# Fitting a minibinder to a helical surface

The surface this binder covers is built from several helices and a loop, with hydrophobic side chains lying among charged and polar ones. It belongs to a nucleotide modification associated domain-containing protein.

Target sequence, possibly a single domain: MKNKDFNNILQDRLSKIELILVEKAKEYATEDRLHNFKIAGLINNMTISEALWGMATKHLVSIIDMVYGTIPKTEAMVDEKIGDMINYLILLEAVFLEELMKD

Starting minibinder, 82 residues: FSFYDFFFSVQDYLDFLDKAYNYVMNSKDKEKRKEFLIFFEDAKKEVKELIAEGKLTNVTKEEEKKLEEFLDYATNQIEELQ

Modelled complex:
């Protein structure tokens, strides 16, 4: 893959992350970006990171299946599943950083 | 990408909402009641947007109605505890 093609993929992904995690988030009443996962932790008697990870890994199956060829790799499916997992990991990083700041 | 997208199905999401509702209705903590009210109001807004955009795939009209009615019901019940 040429450097120009890779850089285009990267810039497209960065734009989609910002649209979803920043612009779409302005539509919620809560100012806490982790609020839903705090609720999930409370109702399941789990840490926020345990709850978020448990929810996120339910969707890893599609990525694994694309890797091993049990489902087709379409451009739309790759965009959705890879994009979702990147967003899940950014949220999980936010959870870890919040926990570190309580020290 | 929405909080609903974390769930495999509308039934898994409904089960989560029901668990959250039962949790808060058995709680005496007034700050938790406020946090859960915000959660259900955001969920209600999100569901209305998903329905309007046609993004609740593989969900019947009866299931959409059940979901919206539950969110309205849960919100009203939590507000009555305030």
């Amino acid at each position: 893959m040429k450097n120009k093609d890779f850089n285009n993929i990267l810039q497209d992904r960065l734009s989609k992350i910002e649209l979803i995690l920043v612009e779409k988030a302005k539509e919620y009443a809560t100012e806490d970006r982790l609020h839903n996962f705090k609720i999930a932790g409370l109702i399941n008697n789990m840490t926020i990171s345990e709850a978020l990870w448990g929810m996120a890994t339910k969707h890893l199956v599609s990525i694994i299946d694309m890797v091993y060829g049990t489902i087709p790799k379409t451009e739309a499916m790759v965009d959705e599943k890879i994009g979702d997992m990147i967003n899940y990991l950014i949220l999980l990083e936010a959870v870890f950083l919040e926990e570190l700041m309580k020290d | 990408f929405s909080f609903y997208d974390f769930f495999f199905s509308v039934q898994d999401y409904l089960d989560f909402l029901d668990k959250a509702y039962n949790y808060v209705m058995n709680s005496k903590d007034k700050e938790k009641r406020k946090e859960f009210l915000i959660f259900f109001e955001d969920a209600k807004k999100e569901v209305k947007e998903l329905i309007a955009e046609g993004k609740l795939t593989n969900v019947t009209k009866e299931e959409e109605k059940k979901l919206e009615e539950f969110l309205d019901y849960a919100t009203n019940q939590i507000e009555e505890l305030q």

Nothing here is measured in a lab: both the structures and the effects of edits are computed. Each step edits the binder, starting from the best design so far.

## The binder's N-terminal loop and neighboring helices

What happens with p.Phe3Val and p.Glu46Asp? In the binder's loop, Phe3 rests against target Asn36, Phe37 and Met55, while Glu46 in its second helix hydrogen-bonds to target Tyr28. Predicted affinity falls sharply, and no reliable binding pose emerges. Shortening both side chains may remove too much support from this design.

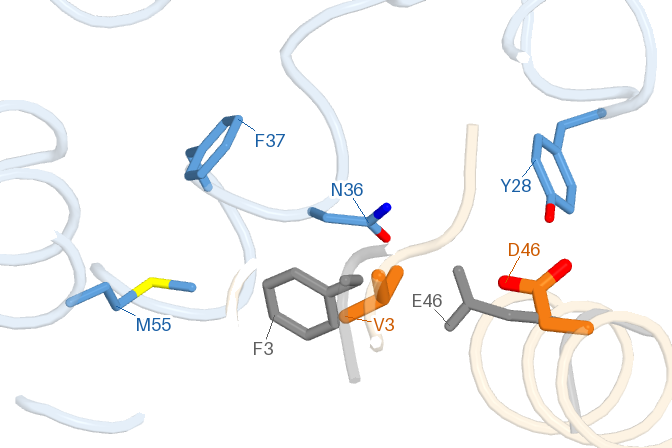
Binder edits p.Phe3Val and p.Glu46Asp, with old side chains gray, new ones orange, and target Tyr28, Asn36, Phe37 and Met55 blue. Dashes in these pictures mark polar contacts in a single prediction; only those that persist from model to model count as bonds in the text.

How does the loop respond to p.Phe1Leu and p.Phe7Trp? Binder Phe1 sits among target Ile20, Asp84, Asn87 and Tyr88, and binder Phe7 touches target Met55. The variant ranks far lower and cannot be placed with confidence. Leucine may underfill its site, or tryptophan may crowd the loop.

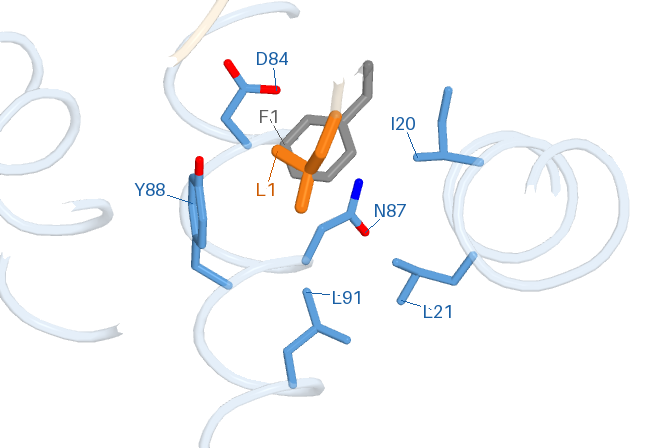
The p.Phe1Leu edit among target Ile20, Leu21, Asp84, Asn87, Tyr88 and Leu91.

What about p.Phe8Met with p.Tyr23Leu? The loop's Phe8 lies against target Lys58, and Tyr23 in the binder's first helix covers target Leu42 and Ile43. The pair is predicted to be strongly deleterious. With the pose uncertain, one can only suspect that a flat aromatic face is missed.

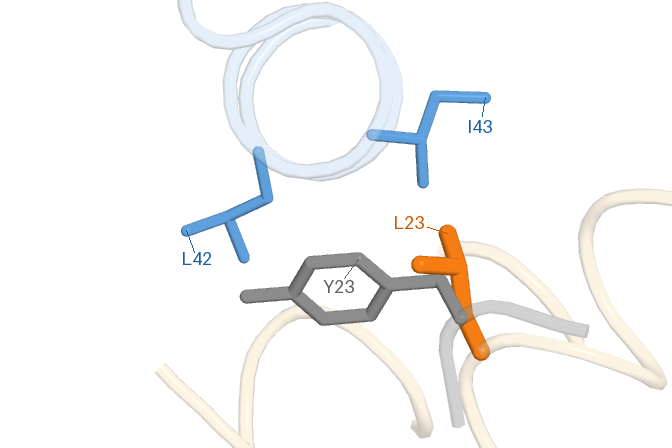
The p.Tyr23Leu edit, overlaid on the earlier pose, beside target Leu42 and Ile43.

## Around target His35, Tyr28 and Met55

What do p.Glu35Phe and p.Lys45Leu do in the second helix? Binder Glu35 touches target His35 and makes a backbone hydrogen bond with it, while binder Lys45 touches target Glu27 and bonds to its backbone. Predicted affinity rises, and both edits carry forward.

Binder Phe35 keeps the old contacts and adds target Lys38, Ile39 and Leu42. Binder Leu45 gives up the hydrogen bond and lies against target Glu27 and Tyr28. Burying more nonpolar surface is a plausible reason, though neither edit can be credited alone.

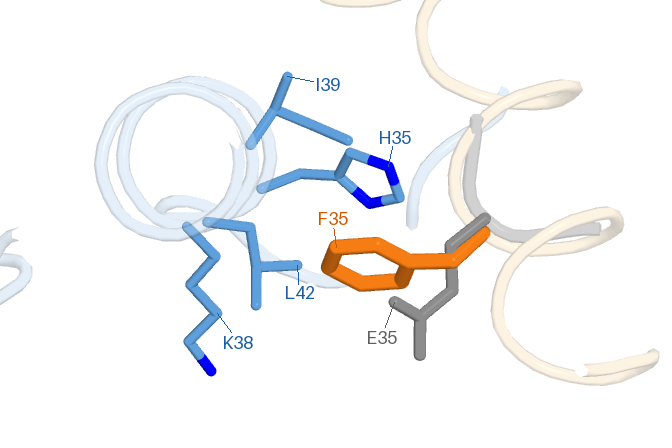
The p.Glu35Phe edit with target His35, Lys38, Ile39 and Leu42.

What if p.Phe3Val now accompanies p.Phe35Glu? This removes the binder's ring beside target Asn36, Phe37 and Met55, along with the one just placed by target His35. The design ranks higher and becomes the best design so far, differing from the start by Val3 and Leu45.

Binder Val3 meets target Asn36, Ala40 and Met55, and binder Glu35 again contacts only target His35. Binder Phe1 gains a backbone hydrogen bond to target Asn36, and binder Asp5 a hydrogen bond to target His59, suggesting that the loop resettles around the smaller residue.

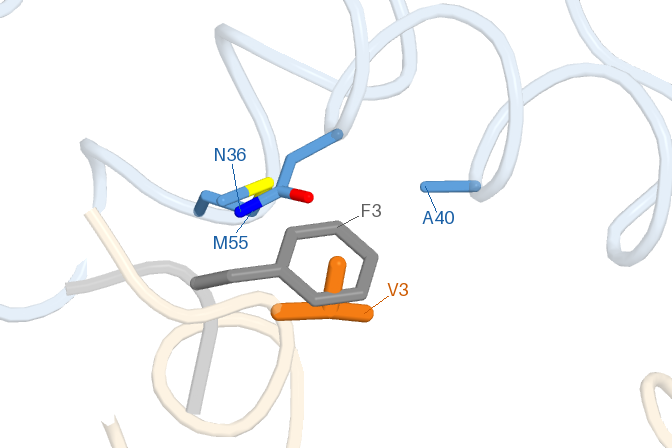
The p.Phe3Val edit near target Asn36, Ala40 and Met55, with the old binder overlaid on the new pose.

How do p.Asp5Phe and p.Glu46Asp fare? Binder Asp5 touches target Met55 and hydrogen-bonds with target Lys58, His59 and Tyr88. Binder Glu46 now touches target Tyr28 and bonds to target Asn36. Predicted affinity drops steeply. Binder Asp46 bonds to target Tyr28, but binder Phe5 merely grazes target His59, so the loop's lost polar contacts may be responsible.

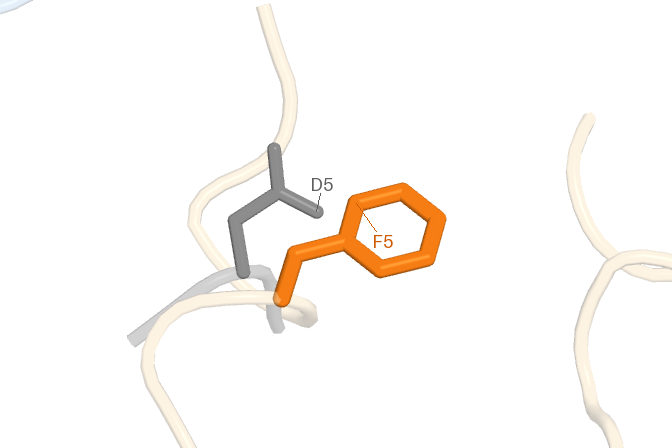
The p.Asp5Phe edit, with the old binder overlaid on the new pose and no target residue near enough to draw.

What follows from p.Phe6Ala and p.Phe8Asp? Binder Phe6 contacts target Met46, Gly54 and Met55, whereas binder Phe8 only brushes target Lys58. The pair is predicted to be neutral and is not kept. Binder Ala6 retains target Met55, and binder Asp8 forms a salt bridge with target Lys58, perhaps offsetting the lost packing.

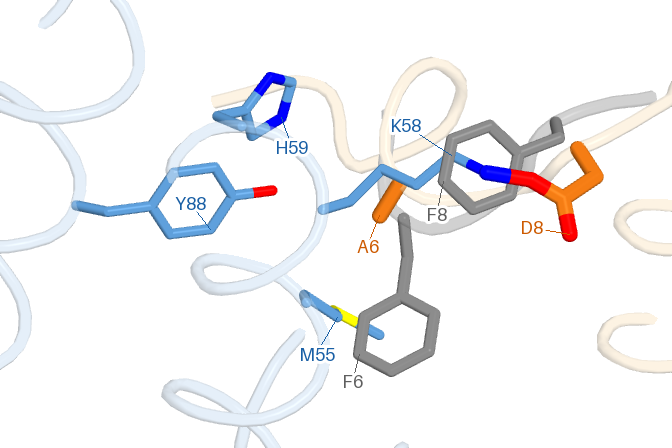
Edits p.Phe6Ala and p.Phe8Asp near target Met55, Lys58, His59 and Tyr88, with the old binder overlaid on the new pose.

## The target's Ile39 to Ile43 patch and Tyr28 loop

What is the effect of p.Phe36Tyr with p.Lys55Ala? Phe36 in the binder's second helix covers target Ile39, Leu42 and Ile43, while Lys55 in a binder loop scarcely reaches target Glu80. This variant ranks far lower, with no dependable pose. A hydroxyl may be costly to bury against such a hydrophobic patch.

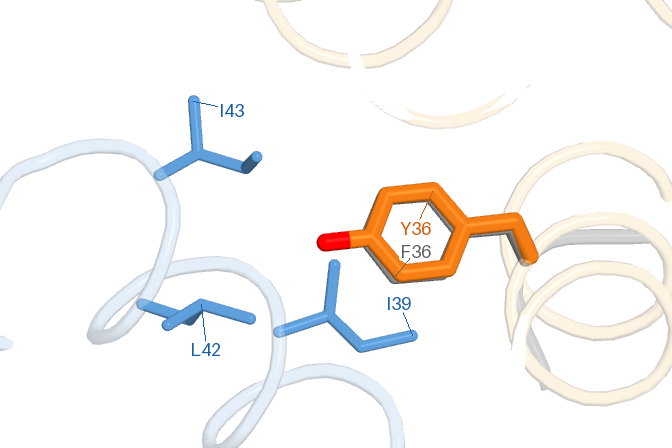
The p.Phe36Tyr edit facing target Ile39, Leu42 and Ile43.

And p.Phe36Ile with p.Phe39Tyr? Binder Phe36 covers that same patch, and binder Phe39, a helical turn along, touches target Asn36 and Ile39. Modelled affinity falls heavily, and the binder's placement is unresolved. Isoleucine may lack the ring's reach, or the added hydroxyl may lack a partner.

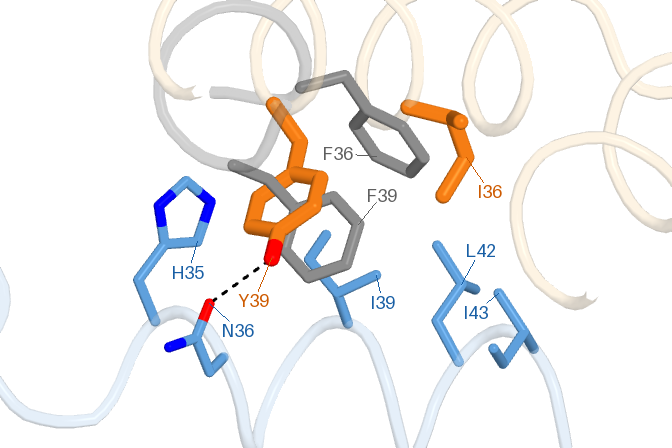
Edits p.Phe36Ile and p.Phe39Tyr with target His35, Asn36, Ile39, Leu42 and Ile43.

Where do p.Phe8Met, p.Asp42Asn and p.Leu45Phe lead? Binder Phe8 skims target Lys58, and binder Leu45 touches target Glu27 and Tyr28. The second helix's Asp42 lies against target Tyr28 and Ala29 and bonds to the target backbone at Ala29 and Thr30. The trio is predicted to be strongly deleterious, leaving no trustworthy pose. Asparagine may accept those hydrogen bonds less well than a carboxylate, though either companion edit could contribute.

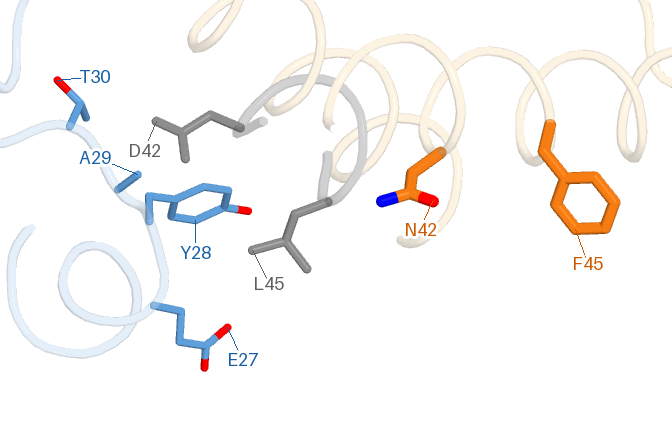
Edits p.Asp42Asn and p.Leu45Phe, overlaid on the earlier pose, beside target Glu27, Tyr28, Ala29 and Thr30.

What comes of p.Tyr23Phe and p.Glu41Leu? Binder Tyr23 covers target Leu42 and Ile43, while the second helix's Glu41 just reaches target Ala29. The design ranks much lower. Binder Phe23 keeps both partners and binder Leu41 settles against target Ala29, so local contacts do not explain the drop. Elsewhere, binder Phe1 and Glu46 lose their hydrogen bonds to target Asn36.

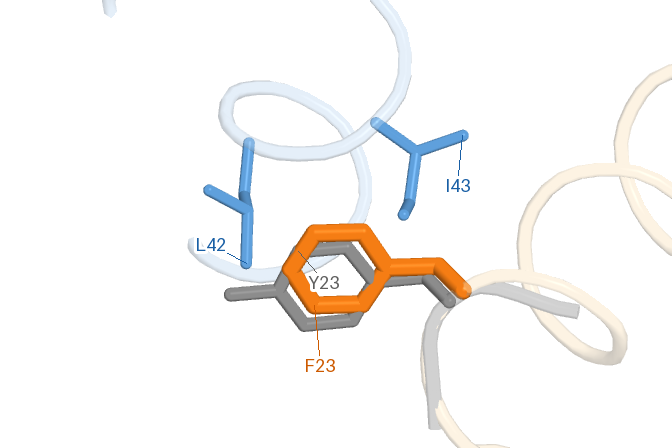
The p.Tyr23Phe edit against target Leu42 and Ile43.

How do p.Phe6Ala, p.Tyr23Phe and p.Leu45Lys combine? On the target, the first old side chain touches Met46, Gly54 and Met55, the second Leu42 and Ile43, and the third Glu27 and Tyr28. A large fall in predicted affinity results.

Binder Ala6 keeps only target Met55, and binder Phe23 packs as before. Binder Lys45 bonds to target Glu27's backbone but leaves target Tyr28. That loss may matter, as may the hydroxyl of binder Tyr23, which is missing in the previous step too.

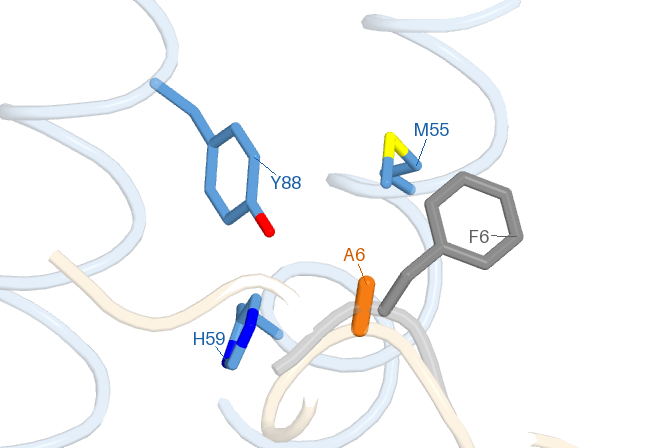
The p.Phe6Ala edit near target Met55, His59 and Tyr88, with the old binder overlaid on the new pose.

What of p.Phe8Tyr and p.Asp42Phe? Binder Phe8 hardly meets target Lys58, while binder Asp42 bonds to the target backbone at Ala29 and Thr30. The variant ranks far lower. Binder Tyr8 leans on target Lys58, and binder Phe42 on target Glu27 and Tyr28. A phenyl ring cannot replace the hydrogen bonds, which probably outweigh the new packing.

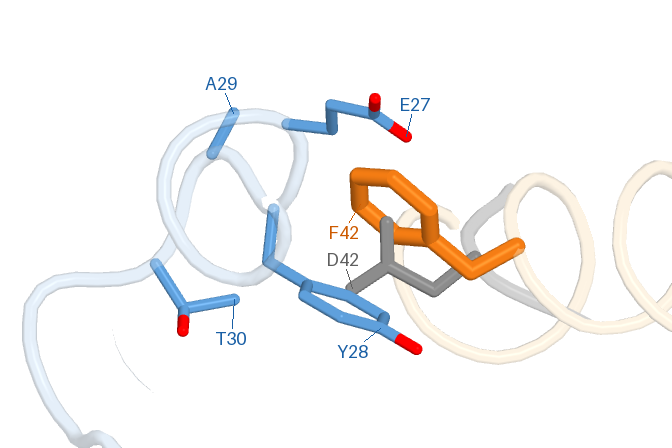
The p.Asp42Phe edit beside target Glu27, Tyr28, Ala29 and Thr30.

## The middle of the interface and its flanks

What changes with p.Val3Met and p.Phe16Leu? Binder Val3 touches target Asn36, Ala40 and Met55, and the first helix's Phe16 spans target Ile39, Ala40, Ile43 and Asn44. Expected affinity falls sharply, and no clear pose is found. Both positions border target Ala40, so lengthening one side chain and shrinking the other may spoil a shared fit.

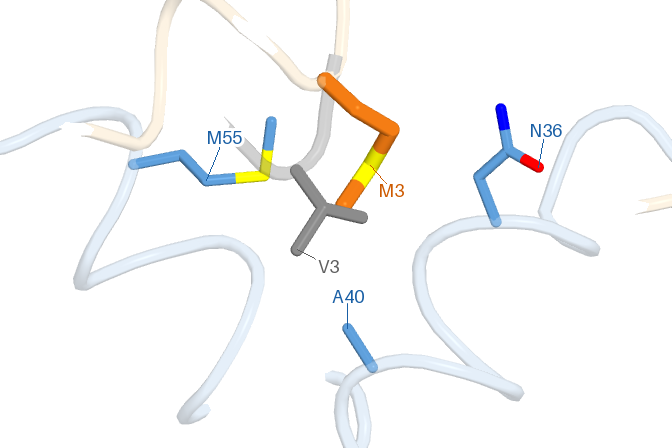
The p.Val3Met edit among target Asn36, Ala40 and Met55.

How does the design take p.Phe7Tyr and p.Ile38Lys? Binder Phe7 makes a backbone hydrogen bond with target Lys58, and the second helix's Ile38 rests on target Ala29 and Thr30. Together they are predicted to be highly deleterious. The pose is uncertain, but replacing a compact hydrophobic contact with a flexible, charged one is a possible cause.

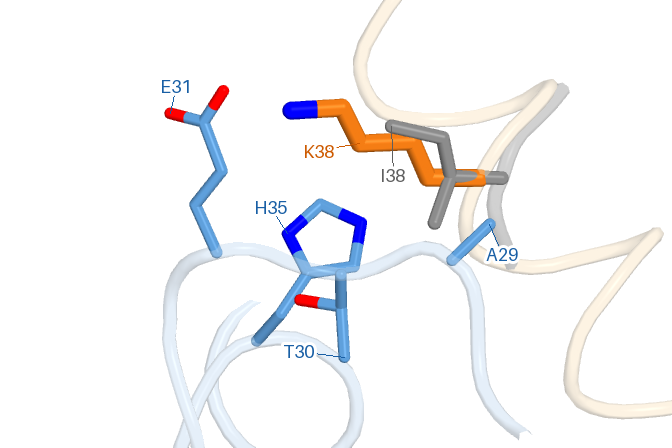
The p.Ile38Lys edit near target Ala29, Thr30, Glu31 and His35.

What results from p.Phe1Leu with p.Lys19Ala? Binder Phe1 nestles among target Ile20, Asp84, Asn87, Tyr88 and Leu91, and the first helix's Lys19 lies along target Ile43. The design ranks far lower and has no convincing pose. Both variants carrying binder Leu1 drop, suggesting that the site prefers a ring, although neither isolates the edit.

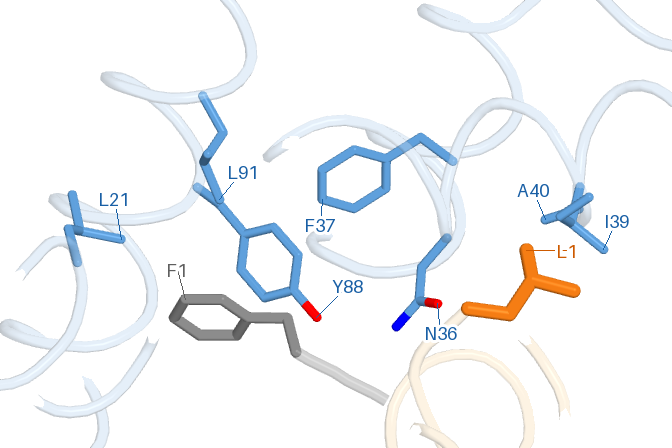
The p.Phe1Leu edit, overlaid on the earlier pose, with target Leu21, Asn36, Phe37, Tyr88 and Leu91 among its neighbors.

What happens when p.Phe6Ala and p.Phe8Asp join p.Glu46Asp? Binder Phe6 contacts target Met46, Gly54 and Met55, binder Phe8 grazes target Lys58, and binder Glu46 touches target Tyr28 while bonding to target Asn36. Predicted affinity rises, and all three edits are kept.

Binder Ala6 touches target Met55, binder Asp8 forms its salt bridge with target Lys58, and binder Asp46 both touches and hydrogen-bonds to target Tyr28. Since the two loop edits alone are neutral, p.Glu46Asp makes the difference here, perhaps by positioning its carboxylate well. Yet it also appears in two much lower-ranking variants, so its predicted benefit may depend on the loop's sequence.

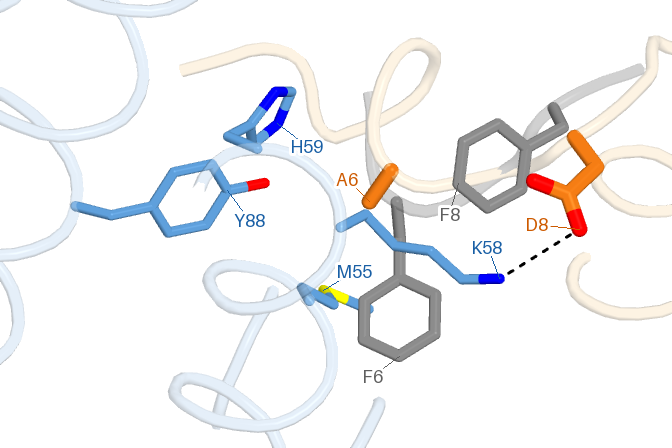
Edits p.Phe6Ala and p.Phe8Asp beside target Met55, Lys58, His59 and Tyr88, with the old binder overlaid on the new pose.

## The whole interface

This design is the best overall. It carries p.Phe3Val, p.Phe6Ala, p.Phe8Asp, p.Lys45Leu and p.Glu46Asp, ranks far higher than the start, and has a confidently predicted interface.

Final sequence: FSVYDAFDSVQDYLDFLDKAYNYVMNSKDKEKRKEFLIFFEDAKLDVKELIAEGKLTNVTKEEEKKLEEFLDYATNQIEELQ

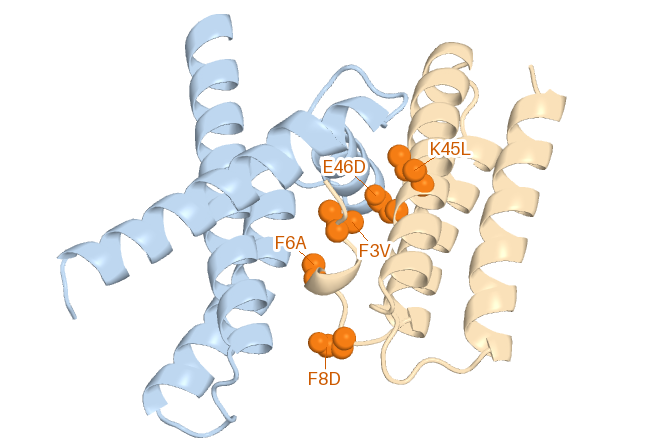
The final complex, with the target pale blue, the binder pale orange and side chains that differ from the start as orange spheres.

The predictions favor aromatic anchors surrounded by well-placed polar groups, though grouped edits leave most individual roles inferred. Binder Phe1 fills the site around target Ile20, Tyr88 and Leu91, while binder Phe16, Tyr23, Phe36 and Phe39 cover the target helix from Asn36 to Ile43. Along the target's Tyr28 to Thr30 loop, they favor short carboxylates at binder positions 42 and 46, with aliphatic side chains at 38 and 45. In the binder's own loop, the preferred combination is small Val3 and Ala6, a retained Asp5, and Asp8 facing target Lys58.

The same predictions argue against swapping the anchor rings for aliphatic side chains, adding hydroxyls at binder positions 36 or 39, or removing the one at 23. They also disfavor designs with lysine at 38, or with phenylalanine in place of the aspartate at 5 or 42.